Tuning a nanobody against antirestriction protein ArdR

The target is the bacterial antirestriction protein ArdR: MTNAERASKWRSDNGYAGRGGVIVIFGGEVNGWVNELREPNHWRPGCIAVDESGREWQTRGGNAADGAVYWEPVKMAA

The starting nanobody, numbered sequentially, is: QVQLQESGGGLVQAGGSLRLSCAASGNTFSIRTMGWYRQAPGKEREFVAAIRSASNIYYADSVKGRFTISRDNAKNTVYLQMNSLKPEDTAVYYCASGALMYWGQGTQVTVSS

Co-folded model of the target and the binder:
């Protein structure tokens, strides 16, 4: 199951379809929804954020204790 | 609430150097990371460099050793020193806050062979 599929299923199951924002995934598990990307230090490195169009970003840098340093775009819609 | 303004782009020959600046103004209290991203025609926007502190600096593999990001907190300004420029570096360069909420308008960098 792709991250976009996980995010879409979670939105459908939890009433978040059409609400925008991003679904945050770590280790193949949905950790929740936020209304927009936030400073990356709120997450450990390796989290994936997925929006409703299927764009994806990944947290990079830093460590789990201090949080990540930046978001890297890893899948963008054309 | 936050405005980012890039400057320093231009036309330069391969092997040359440019220094980009990104001045931040407005309510910058919550901004921790600043970064540079770039987009070449027909390509997706890609990460270039990011800085949170002197010990938290990261670069894309394609620019390591050639580009240096730095930050002057007193001026709320982030810099990108670009050395040994290649035609592949041709792109619009954007600065962005760490949340990717605030972006500058972009500055064109063109590297001729």
């Amino acid at each position: 199951m792709t991250n976009a599929e996980r995010a879409s299923k979670w939105r459908s199951d939890n009433g978040y379809a059409g609400r925008g924002g991003v679904i945050v995934i770590f280790g193949g598990e949905v950790n929740g929804w936020v209304n927009e990307l936030r400073e990356p230090n709120h997450w450990r490195p390796g989290c994936i954020a997925v929006d409703e169009s299927g764009r994806e970003w990944q947290t990079r840098g830093g460590n789990a204790a201090d949080g990540a340093v930046y978001w890297e775009p890893v899948k963008m819609a054309a | 609430q936050v405005q980012l303004q890039e400057s320093g782009g231009g036309l330069v020959q391969a092997g040359g150097s440019l220094r980009l600046s990104c001045a931040a103004s407005g309510n910058t209290f919550s901004i921790r990371t600043m970064g540079w991203y770039r987009q070449a025609p027909g390509k997706e926007r890609e990460f270039v460099a990011a800085i949170r502190s002197a010990s938290n600096i990261y670069y894309a593999d394609s620019v390591k050793g050639r580009f240096t990001i730095s930050r002057d907190n007193a001026k709320n300004t982030v810099y990108l020193q670009m050395n040994s420029l290649k035609p592949e570096d041709t792109a619009v360069y954007y600065c962005a806050s760490g949340a990717l909420m605030y972006w500058g308008q972009g500055t064109q960098v063109t590297v001729s062979s």

All structures and binding effects here were predicted from modelled interfaces, not measured.

The first variant, A99S with M101Y, was predicted to bind better than the start. In the binder's CDR3, Ser99 still rested against target Arg38 and Tyr101 against target Glu36, while framework Glu44 lost its hydrogen bond to the target's Met76 backbone. Hydroxyls may suit these charged neighbours, but the contacts showed no clear cause. This became the working design.

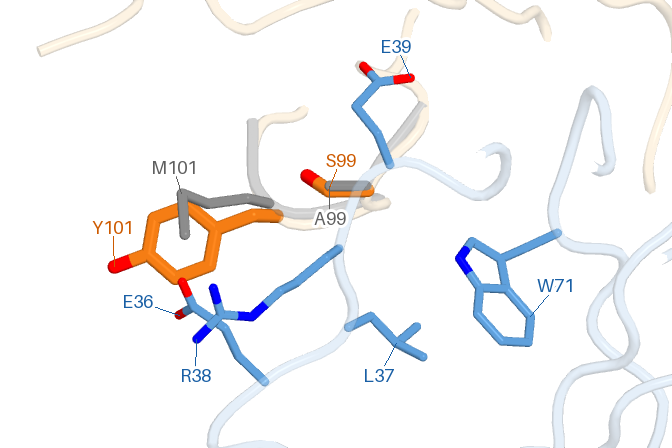
A99S and M101Y near target Glu36 and Arg38, with old side chains gray, new ones orange and target residues blue. The close-ups each come from a single predicted structure, whose polar contacts are dashed; the text goes by what most predictions agree on, which may be fewer bonds.

Relative to the working design, R52L with Y58L was predicted to bind worse. In CDR2, Arg52 had hydrogen-bonded to the backbone of target Gly67 and Ala68, and Tyr58 to that of Gly62. Leucine side chains cannot make such bonds: Leu52 settled against target Asn41 and Asp66, and Leu58 against Arg60 and Tyr70. Binder Thr33 gained contacts with target Glu39 and Pro40, but it and binder Tyr37 lost their bonds to the backbone of target Val69 and Trp71, suggesting a shifted fit.

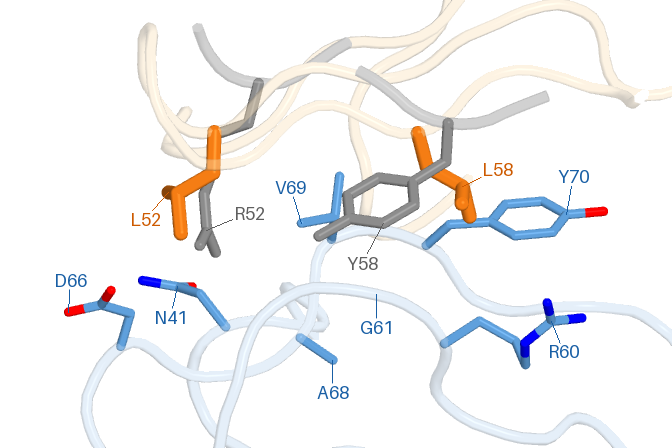
R52L and Y58L near target Asn41, Arg60, Asp66, Val69 and Tyr70.

The prediction for I57T, S99A and Y101M was a large loss, with no reliable placement on the target. Two changes simply restored starting residues that had contacted target Arg38 and Glu36, casting suspicion on I57T. Ile57 had no steady target contact, so any effect was perhaps on CDR2's shape.

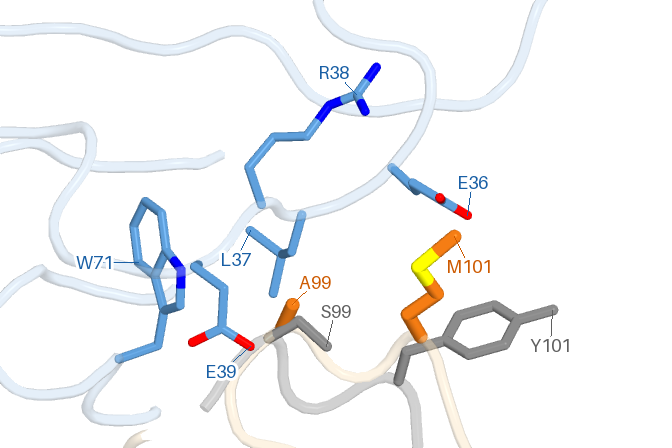
S99A and Y101M near target Glu36 and Arg38.

Set against the working design, F29S, R32K and A54P gave superior predicted binding. In CDR1, Lys32 kept the backbone hydrogen bond and packing with target Glu39, a natural partner for a positive side chain, and also touched Asn41. Binder Glu44 regained its bond to target Met76. Positions 29 and 54 made no steady contact before or after, and the credit could not be divided. All three changes were kept.

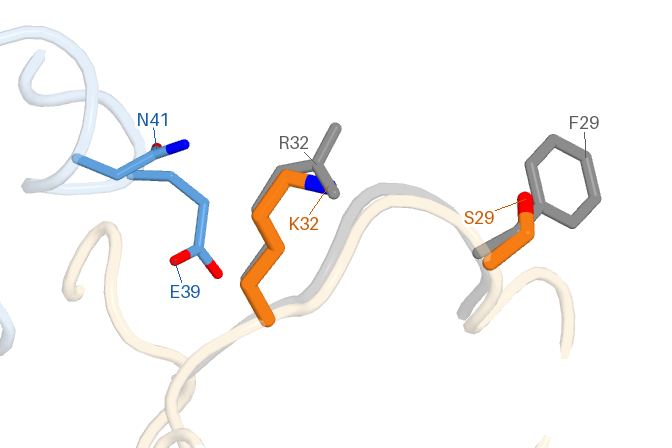
R32K and F29S, shown with target Glu39 and Asn41.

T33D, Y58Q and S99T together were expected to bind far worse, and no dependable complex emerged. Binder Thr33 had bonded to target Glu39 and Val69, so aspartate may have put like charges together. Glutamine also lacked the ring that Tyr58 laid across target Gly61, Val69 and Tyr70, while Thr99 added a branch beside Arg38.

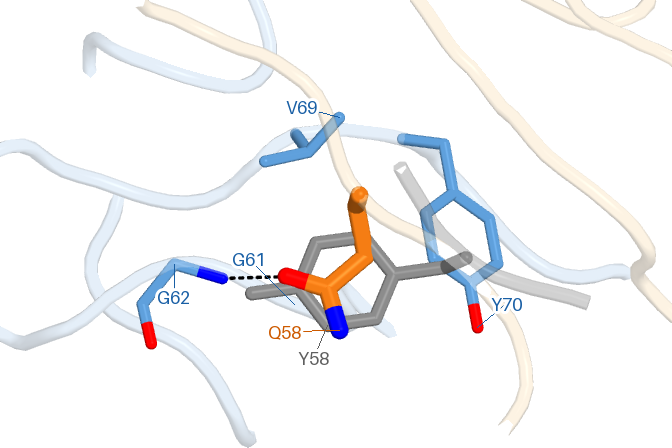
Y58Q near target Gly61, Gly62, Val69 and Tyr70.

For P54A with Y101E, the prediction was roughly no change. Binder position 54 still had no steady contact. Glu101 replaced packing against target Glu36 with a nearby like charge, normally unfavourable, which suggested a forgiving spot. The working design stayed as it was.

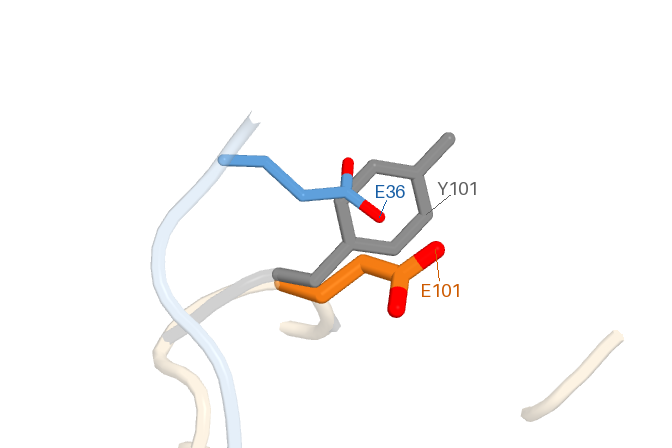
Y101E beside target Glu36.

The A50E, N56L and L100V variant was computed to be far inferior, and its position on the target was uncertain. Binder Ala50 had sat against target Tyr70, where a longer, charged side chain might not fit. Leu56 removed a polar group beside target Val69, and the shorter Val100 may have lost the leucine's reach to Leu37 and Trp71.

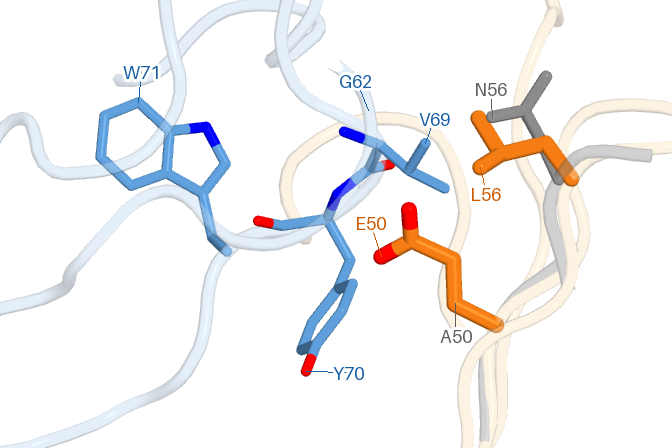
N56L and A50E laid onto the earlier design's pose, near target Val69 and Tyr70.

Compared with the working design, R52Q, Y58W and S99I were predicted to bind much worse, yielding no trustworthy pose. Glutamine lacked Arg52's charge and reach toward the target's Gly67 and Ala68 backbone. Tryptophan kept position 58 aromatic but was larger and lacked the hydroxyl that presumably bonded to target Gly62. Isoleucine put hydrophobic bulk beside target Arg38.

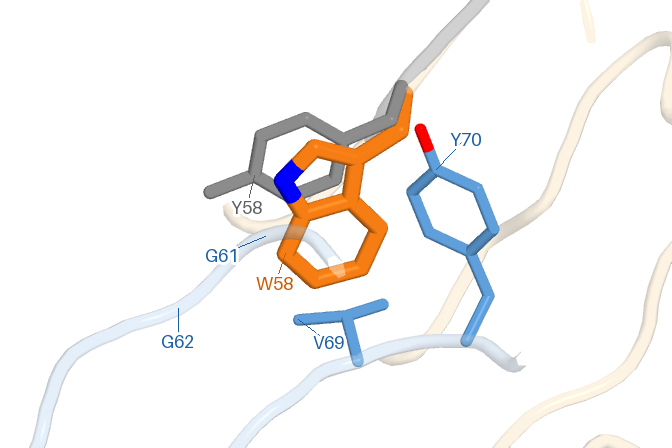
Y58W laid onto the earlier design's pose, near target Gly62, Val69 and Tyr70.

R52K, G98L and Y101S brought a large predicted loss and no settled binding mode. Lysine preserved Arg52's charge but not its broad hydrogen-bonding head. Binder Gly98 had only grazed target Arg38, Glu39, Pro40 and Trp71, possibly leaving too little room for leucine. Ser101 removed the ring beside target Glu36, though that position had seemed tolerant.

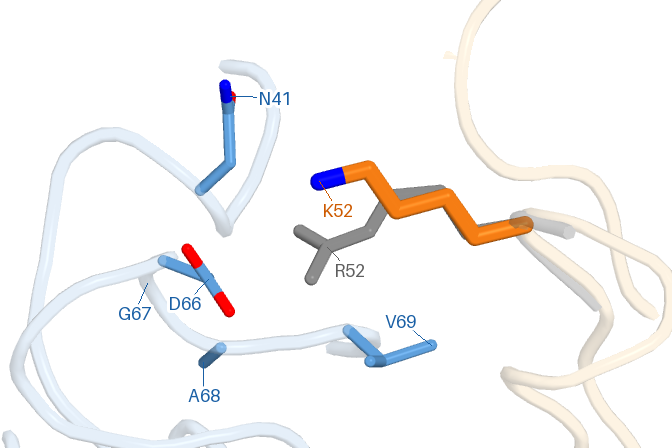
R52K laid onto the earlier design's pose, near target Asp66, Gly67 and Ala68.

With K32R and S99E, modelled binding was far inferior and the binder could not be placed convincingly. Arg32 had contacted target Glu39 in earlier designs, making S99E the likelier cause. Glutamate might seem a good partner for target Arg38, but its length, or the neighbouring Glu39, may have worked against it.

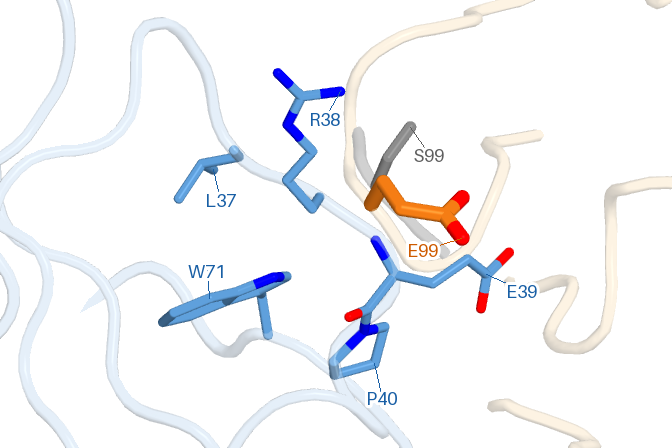
S99E laid onto the earlier design's pose, near target Arg38 and Glu39.

Y58S, L100M and Y101D were computed to bind far worse, leaving the interface unresolved. Serine kept a hydroxyl but was presumably too short to replace Tyr58 across target Gly61, Gly62, Val69 and Tyr70. Met100 offered a more flexible chain to target Leu37 and Trp71, and Asp101 put an acid near Glu36, although glutamate there had been tolerated.

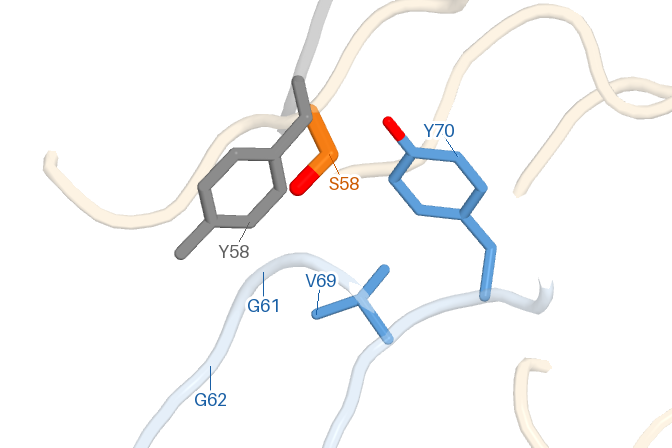
Y58S near target Gly61, Gly62, Val69 and Tyr70.

The prediction for T33S, S53D and Y101A was a gain. Binder Ser33 kept its hydrogen bonds to target Glu39 and the Val69 backbone while giving up threonine's packing on Val69. Asp53 made no steady contact, Ala101 no longer reached target Glu36, and binder Glu44 again lost its bond to Met76. These losses did not explain the improvement, but suggested those contacts were dispensable. This became the working design.

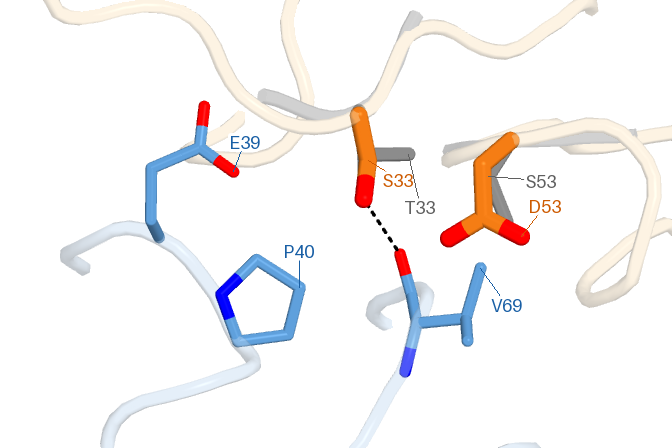
T33S and S53D, shown with target Glu39, Pro40 and Val69.

Set against that design, S33R with R52Y had much poorer predicted binding and no credible pose. Arginine probably crowded the spot where binder Ser33 bridged target Glu39 and Val69. Tyrosine was also unlikely to reproduce Arg52's backbone bonds, which now spanned target Asp66, Gly67 and Ala68.

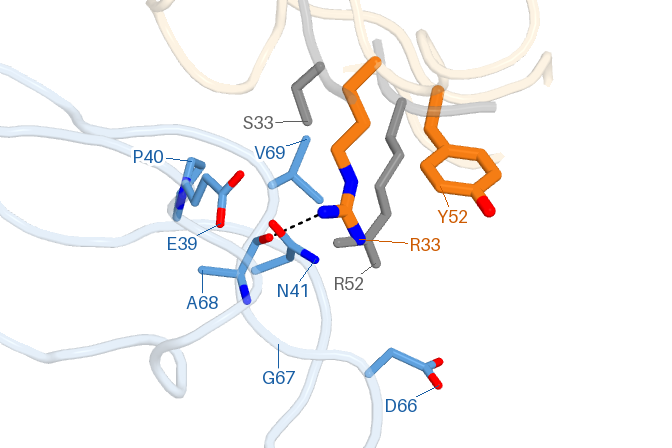
S33R and R52Y near target Glu39, Asp66, Gly67, Ala68 and Val69.

K32Q, Y58L and G98R were predicted to bind far worse, with no well-defined complex. Gln32 removed the positive charge beside target Glu39, and Arg98 added bulk where glycine had skimmed the target near Arg38. Leu58 gave up the tyrosine's ring and hydroxyl, but an earlier variant carrying it had still docked, so it was perhaps not the whole cause.

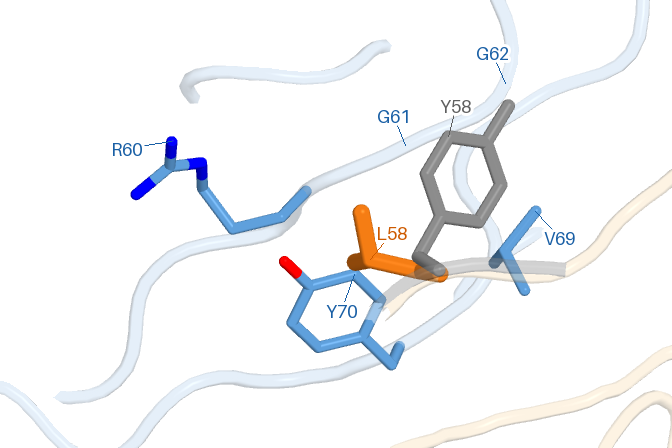
Y58L laid onto the earlier design's pose, near target Gly62, Val69 and Tyr70.

S33R with N56Q came out as a large predicted loss, without a reliable docking position. Gln56 only modestly lengthened the side chain beside target Val69. Seeing Arg33 fail again, with binder Arg52 intact, suggested that space at position 33 mattered more than a possible charge pair with target Glu39, though S33R was never tried alone.

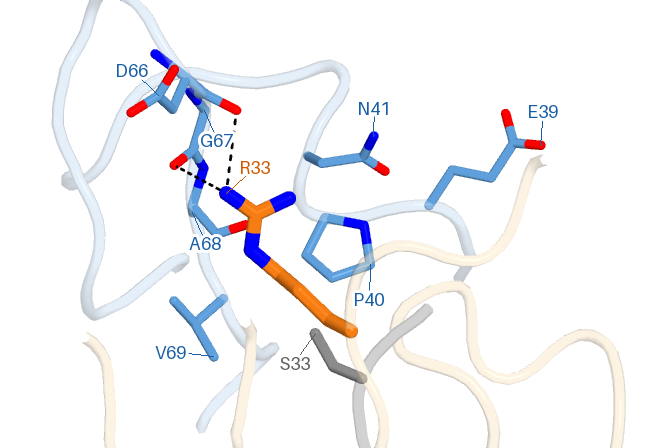
S33R near target Glu39, Pro40 and Val69.

Modelled binding for S33V, A50Y and L100Y was far inferior, and the pose was again uncertain. Valine removed the hydroxyl with which binder Ser33 presumably bonded to the target's Val69 backbone. The tyrosines added rings where Ala50 had met target Tyr70 and Leu100 had met Leu37 and Trp71, so crowding was plausible.

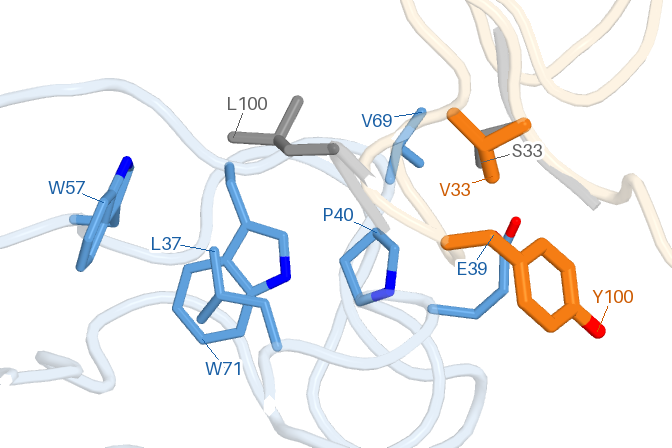
L100Y and S33V laid onto the earlier design's pose, near target Leu37, Val69 and Trp71.

The best design overall carried F29S, R32K, T33S, S53D, A54P, A99S and M101A. It had a confidently modelled interface and was predicted to bind far better than the start.

Its sequence is: QVQLQESGGGLVQAGGSLRLSCAASGNTSSIKSMGWYRQAPGKEREFVAAIRDPSNIYYADSVKGRFTISRDNAKNTVYLQMNSLKPEDTAVYYCASGSLAYWGQGTQVTVSS

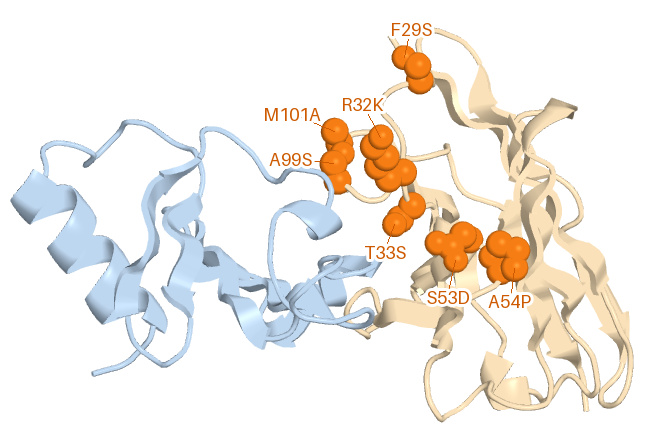
The whole final complex, with the target pale blue, the binder pale orange and side chains that differ from the start as orange spheres.

The predictions favour a binder that hydrogen-bonds to ArdR's exposed backbone and packs around its Val69, Tyr70 and Trp71. Binder Arg52 served the target's Asp66 to Ala68 loop, and Tyr58 covered Gly61, Gly62, Val69 and Tyr70. Every variant replacing either was predicted to fare worse, though always with other changes present. Framework Tyr37 bonded to the target's Trp71 backbone and packed against Pro73, and Phe47 met Tyr70, but neither was varied.

Around that core, the predictions favour lysine or arginine at binder position 32 beside target Glu39, a small hydroxyl side chain at 33, Asn56 against target Val69, and Leu100 against target Leu37 and Trp71. They also favour keeping the binder's Ala50, Gly98 and Ser99 small and leaving Ile57 alone, while positions 54 and 101 looked forgiving. The main things to avoid appear to be added bulk or charge at binder positions 33, 50, 98 and 99, and trading away the backbone hydrogen bonds of CDR2.